Student: A tryptophan sits in a loop of this site, near a hydrophobic helix and several acidic residues. The target is a carrier domain-containing protein from Pseudanabaena.

Target sequence: MWVNQPINPDQFSQRPDLTNDEFLEGLYLSTENEFALAQKTVECCRRQLEKAYQVPTNKFYPNDSFLDIINLPNSDWDMLELVFALEETLGIDIGEEQVPNWTDKEMTLGKWIKEFISRVSQSSRVR

Starting minibinder: SEKEEIIAYNEEMAKEYGVTKEEADYVLNVVLKAMRKGRKMEELKFLVRLLLVHIVEEKRKAQ

Tutor: All structures and outcomes here come from a prediction model, and real binding may differ. Residues numbered up to 63 are the binder's; higher ones, like that Trp102, are the target's.

Student: What about Y17R, R39E, L47A and R49K? Tyr17 grazes Glu96, Arg39 pairs with Asp78 and Glu81, Leu47 touches Leu80, and Arg49 pairs with Glu96.

Tutor: The predicted effect is negative. Arg17 gains a salt bridge to Glu97, but those at 39 and 49 vanish. Glu39 hydrogen-bonds to Trp77 yet probably repels Glu81.

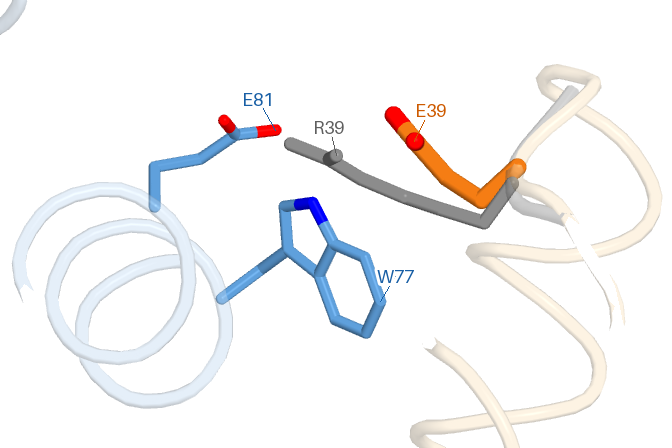
R39E near Trp77 and Glu81, old binder overlaid on the new pose, with the old side chain gray, the new orange and target residues blue. In every panel, a dashed line is a polar contact in that particular model; only those that persist from model to model count as bonds in the text.

Student: And A34V with R39Y? Ala34 has no steady contact; Arg39 holds those two acids.

Tutor: This variant is expected to be a stronger binder and becomes the incumbent. Val34 touches Asp78, while Tyr39 hydrogen-bonds to it and rests against Leu80 and Phe84. Lys37 takes over both salt bridges, so the ring apparently adds packing without sacrificing charge pairing.

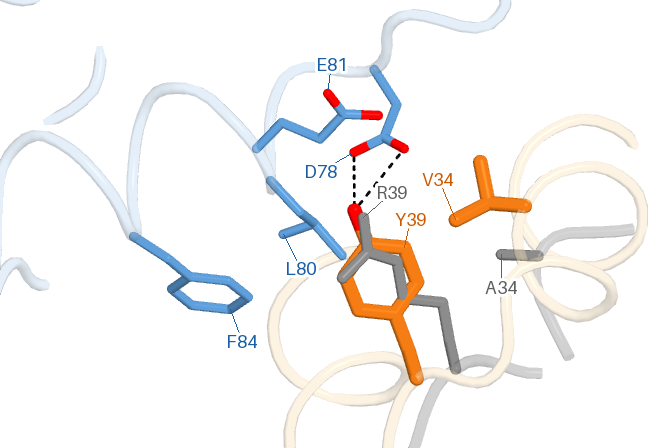
R39Y and A34V with Asp78, Leu80, Glu81 and Phe84.

Student: L50W and E58Q? Leu50 lies against Glu96, Val99 and Trp102; Glu58 hydrogen-bonds to Asn101.

Tutor: They are predicted to be very damaging. Trp50 keeps those neighbors and Gln58 bonds to Thr103, but distant Val34 and Lys37 lose contacts. The bulky ring may shift the binder.

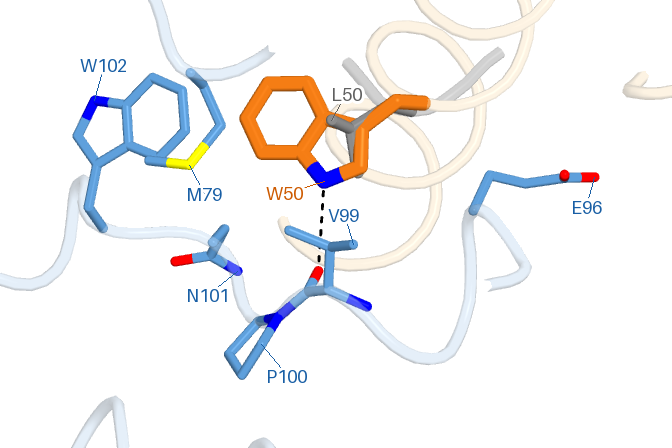
L50W among Glu96, Val99 and Trp102.

Student: H54N and E58P? His54 bonds to the backbone of Val99 and Asn101, and Glu58 sits near the like-charged Asp104.

Tutor: The pair is predicted to be advantageous and is carried forward. Asn54 hydrogen-bonds to Asn101, Thr103 and the Trp102 backbone, while Pro58 only brushes Asn101. An amide suited to this polar loop and relief from repulsion could both help.

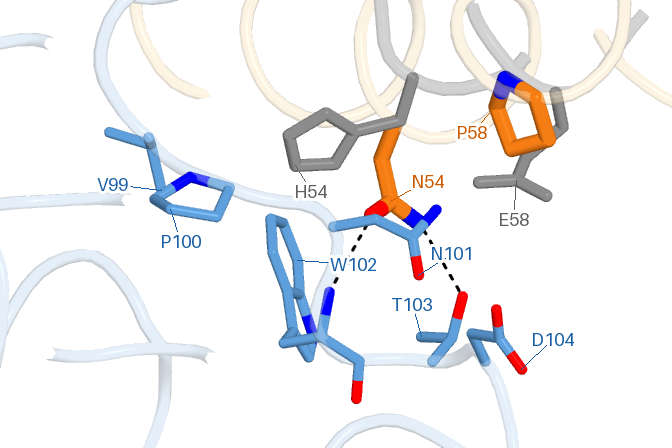
H54N and E58P beside Asn101, Trp102, Thr103 and Asp104.

Student: Y39T and R49K? Tyr39 spans Asp78, Leu80 and Phe84; Arg49 pairs with Glu96.

Tutor: That gives a poorer predicted binder. Thr39 hardly reaches Leu80, and Lys49 forms no salt bridge. New charge pairs elsewhere seemingly don't compensate.

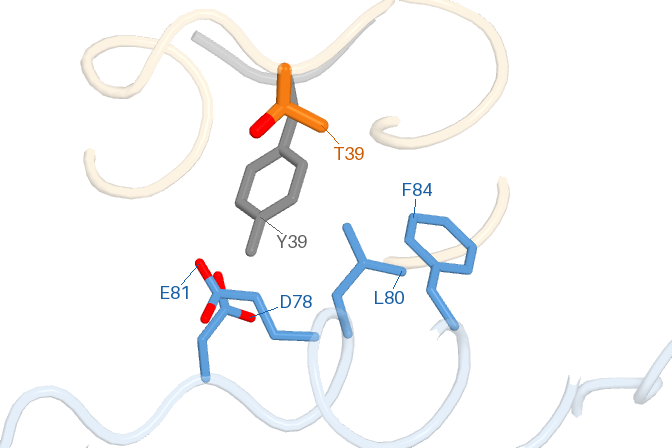
Y39T near Asp78, Leu80 and Phe84.

Student: Y17F, M35F, Y39R and V53L? Besides Tyr39's contacts, Tyr17 grazes Glu96, Val53 touches it, and Met35 has no steady partner.

Tutor: The predicted effect is strongly negative. Arg39 pairs with Asp78 but misses Phe84, and neither phenylalanine engages the target. Lys37 loses Glu81 and Asn54 loses two hydrogen bonds, suggesting that both ends loosen.

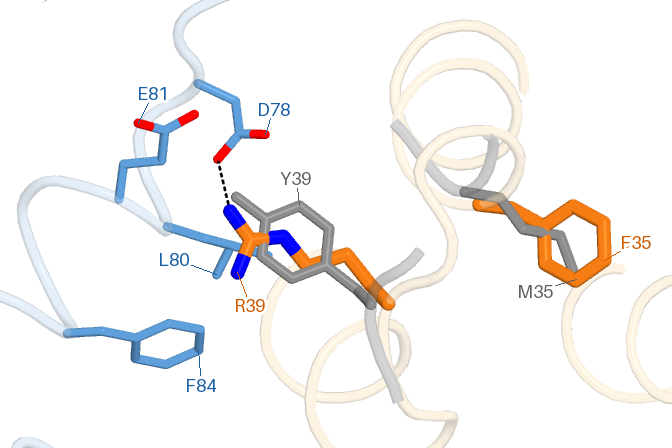
Y39R and M35F, with Asp78, Leu80 and Phe84.

Student: K37A, L47I, L50F and N54K? Lys37 holds the acidic loop, Leu47 touches Leu80, and Leu50 and Asn54 meet Trp102.

Tutor: A much weaker binder is expected, in a different pose. Phe50 moves toward Leu80 and Phe84, Lys54 pairs with Glu87 and Asp93, and Ala37 detaches. Too many anchors probably change together.

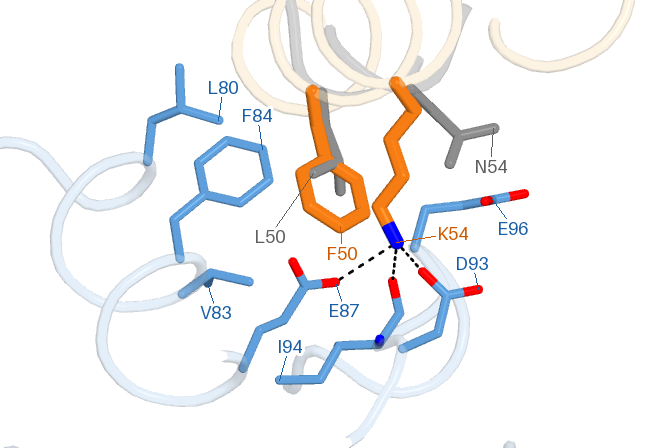
L50F and N54K near Phe84, Glu87 and Asp93, old binder overlaid on the new pose.

Student: L51F and P58M? Leu51 touches Trp102; Pro58 skims Asn101.

Tutor: They are predicted to be tolerated, without displacing the incumbent. Phe51 keeps Trp102, Met58 reaches Asn101 and Asp104, and Lys61 pairs with Asp104. Extra contact need not mean improvement.

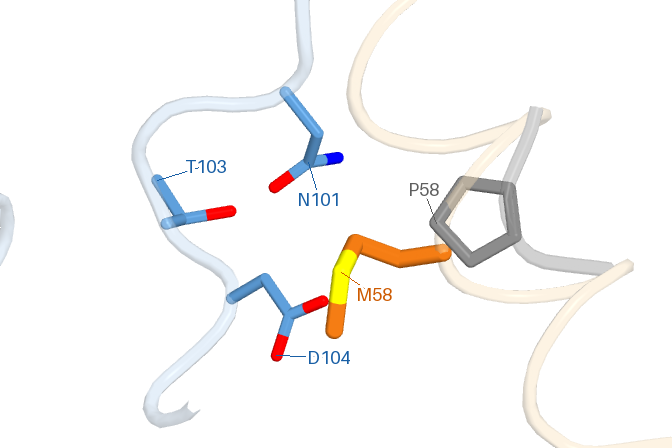
P58M beside Asn101, Thr103 and Asp104.

Student: L47S and L50W, replacing the leucines against Leu80 and Trp102?

Tutor: This is a far poorer predicted binder, with no reliable placement. Serine removes hydrophobic surface, and tryptophan may again crowd position 50.

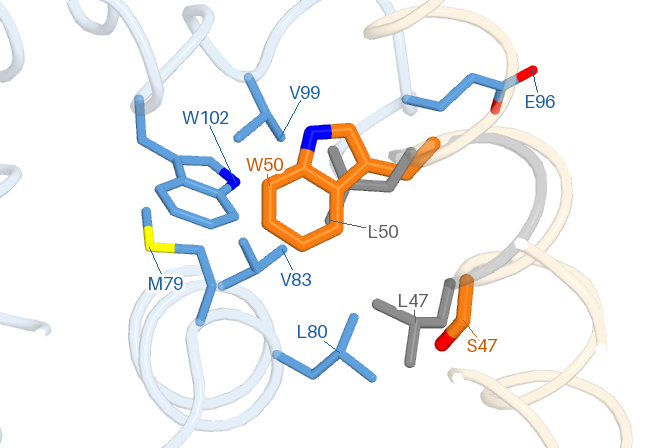
L50W and L47S with Leu80, Val99 and Trp102.

Student: V34I, M35F, Y39R and V53K? Val34 and Tyr39 touch Asp78, Met35 nothing steadily, and Val53 Glu96.

Tutor: Together they are predicted to be severely damaging. Ile34 keeps Asp78, but Arg39 touches only Phe84. Lys53 bonds to the Val99 backbone yet approaches Arg119, which may repel it.

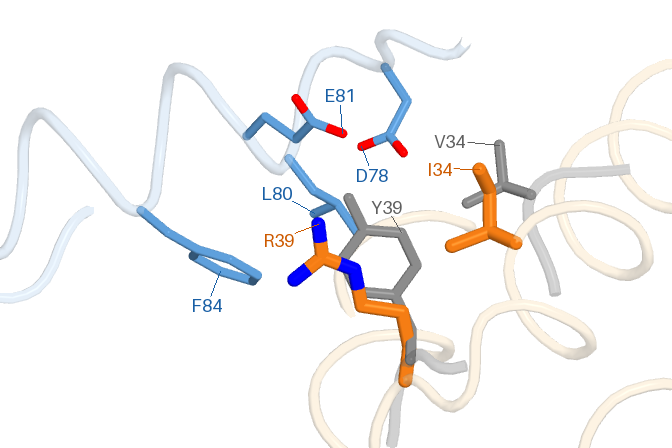
Y39R and V34I near Asp78, Leu80 and Phe84.

Student: L47R and E57P? Leu47 covers Leu80; Glu57 pairs with Arg119.

Tutor: The predicted effect is heavily negative, and the docking becomes uncertain. Arginine could put charge on a hydrophobic patch, and proline could disrupt the binder's third helix.

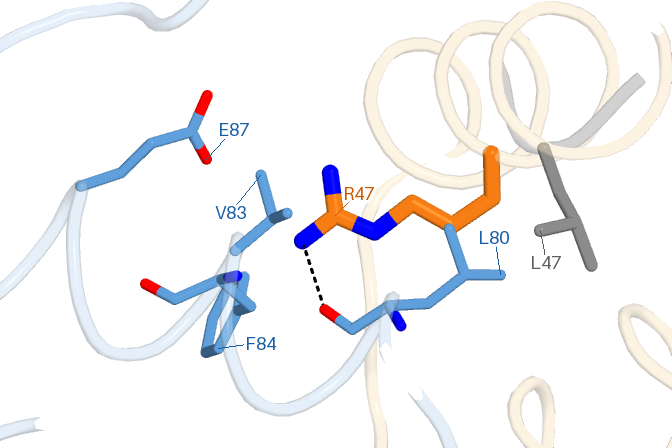
L47R near Leu80, Val83 and Phe84.

Student: K37F, L47I, L51M and N54D? Lys37 pairs with Asp78 and Glu81, the leucines touch Leu80 and Trp102, and Asn54 bonds to the tryptophan's loop.

Tutor: This variant is expected to be a far weaker binder, with no trustworthy pose. Removing a positive charge and adding a negative one plausibly suits this acidic site badly.

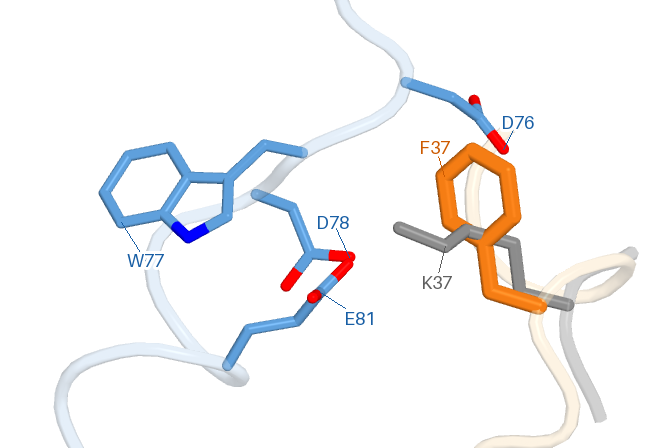
K37F near Asp76, Asp78 and Glu81, overlaid on the earlier pose.

Student: V34K and Y39R, where both old residues touch Asp78?

Tutor: The pair makes a poorer predicted binder. Both newcomers form salt bridges with Asp78, and Arg39 adds Glu81, but Lys37 loses both acids. The three positive side chains may be competing.

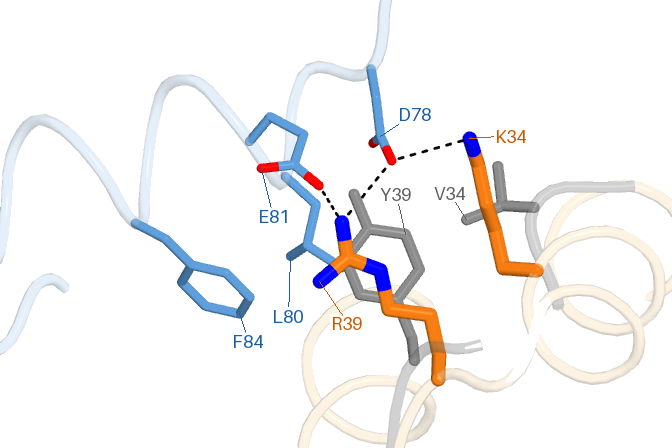
Y39R and V34K with Asp78 and Glu81.

Student: K37L, E43Q, F46Y and L50M? Lys37 holds the acids, Glu43 touches Phe84, Phe46 spans Leu80 to Glu96, and Leu50 meets Val99 and Trp102.

Tutor: The set is predicted to be highly damaging. Tyr46 adds backbone hydrogen bonds and Met50 reaches Met79 and Val83, but Leu37 scarcely meets Asp78. Lost salt bridges or a buried hydroxyl could be responsible.

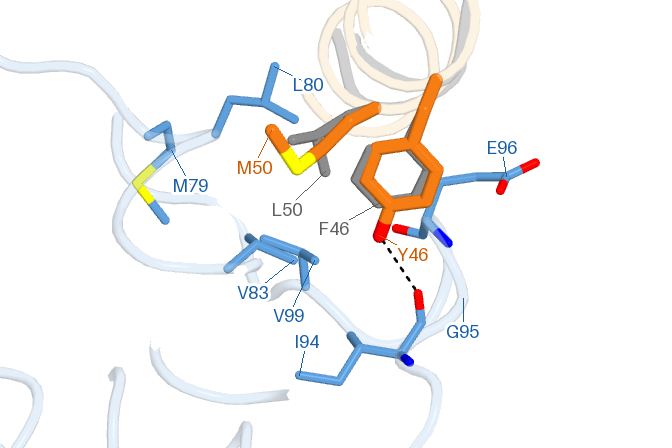
F46Y and L50M among Met79, Val83, Ile94 and Glu96.

Student: L50I and E57D? Leu50 touches Glu96, Val99 and Trp102; Glu57 pairs with Arg119.

Tutor: These conservative swaps are predicted to be tolerated. Both keep their partners, presumably why little changes, and the incumbent stays.

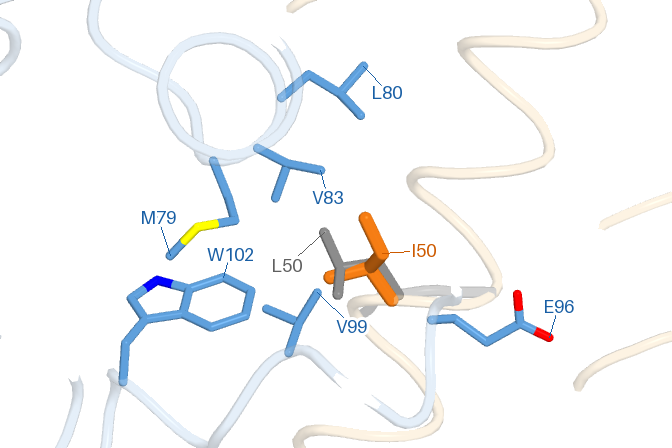
L50I among Glu96, Val99 and Trp102.

Student: L47F, R49T, L50M and V53I? Leu47 touches Leu80, and the other three touch Glu96.

Tutor: The predicted effect is neutral, so none is kept. Phe47 adds Asp78, Met50 adds Met79 and Val83, and Ile53 adds Glu97, perhaps offsetting Arg49's lost salt bridge. Methionine at 50 can evidently fit.

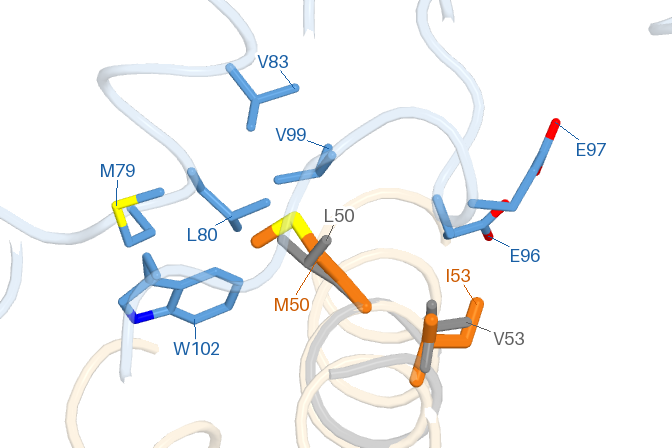
L50M and V53I with Met79, Val83, Glu96 and Glu97.

Student: Y26E, V30Y, E57D and P58N? Tyr26 and Val30 lack steady contacts, Glu57 pairs with Arg119, and Pro58 grazes Asn101.

Tutor: This is a better predicted binder and the new incumbent. Asp57 and Asn58 hydrogen-bond to Asn101, Asn58 also to Thr103, and Lys61 pairs with Asp104. Tyr30 brushes Trp77 and Asp78; Glu26 has no steady partner. The new bonds, or removing a helix proline, may outweigh two bonds lost by Asn54 and Asp57's closeness to Asp104.

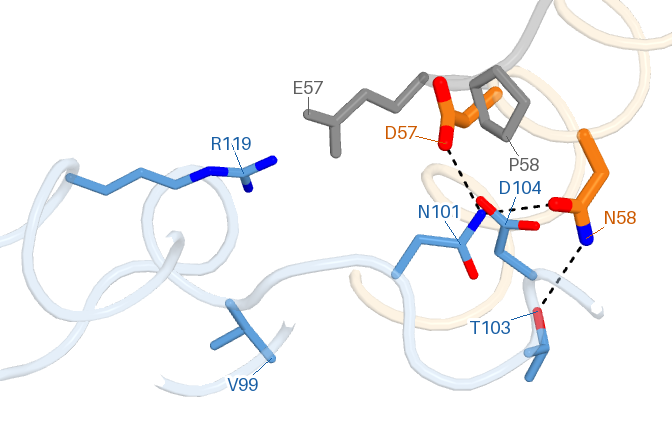
E57D and P58N with Asn101, Thr103, Asp104 and Arg119.

Student: Y39F, E43Q, L47I and R49N? Tyr39 bonds to Asp78, Glu43 touches Phe84, Leu47 touches Leu80, and Arg49 pairs with Glu96.

Tutor: A weaker binder is expected. Gln43 and Ile47 gain contacts, but Phe39 lacks the hydroxyl for Asp78, and Asn49 trades a salt bridge for a hydrogen bond. Either loss might matter.

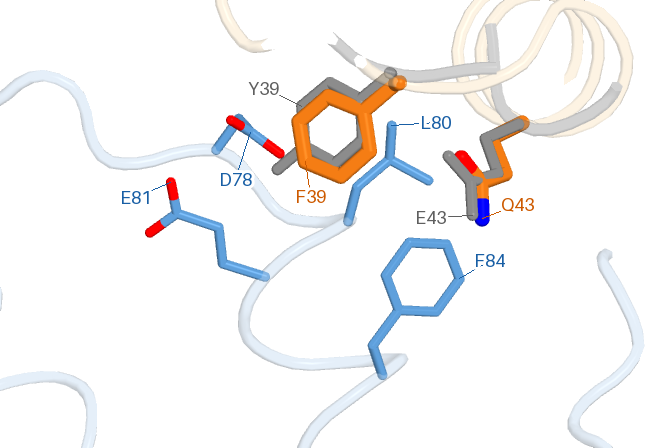
Y39F and E43Q near Asp78, Leu80 and Phe84.

Student: Which design is best overall?

Tutor: The incumbent, carrying Y26E, V30Y, A34V, R39Y, H54N, E57D and E58N relative to the start. It is expected to be a much stronger binder, with a confidently modelled interface.

Final sequence: SEKEEIIAYNEEMAKEYGVTKEEADEVLNYVLKVMRKGYKMEELKFLVRLLLVNIVDNKRKAQ

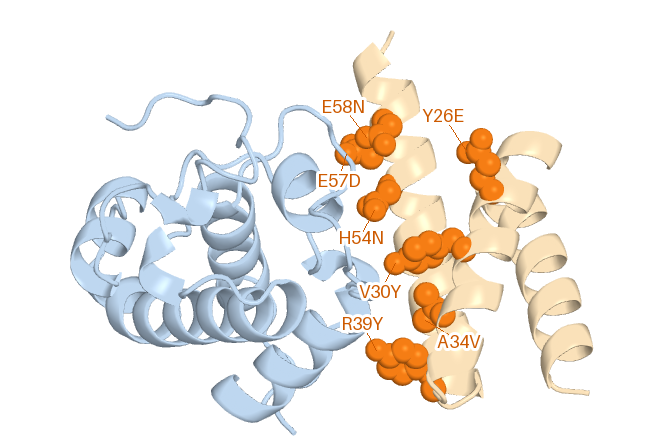
The final complex, target pale blue and binder pale orange, with changed side chains as orange spheres.

Student: What does this target want?

Tutor: The swaps come in groups, so single positions are inferences. At the acidic end, the predictions favor Lys37 against Asp78 and Glu81, with Val34 alongside and Tyr39 offering Asp78 a hydroxyl and Leu80 and Phe84 a ring.

In the middle, they favor hydrophobic residues: Phe46 and Leu47 over Leu80, Leu51 against Trp102, and leucine, isoleucine or methionine at 50. Arg49 pairs with Glu96 but appears replaceable. Along the target's Asn101 to Asp104 loop, they favor small polar residues at 54, 57 and 58, with Lys61 meeting Asp104.

They disfavor aromatics at 50, small or charged residues at 47, charges at 54, losing Lys37, and crowding it with more positive charge.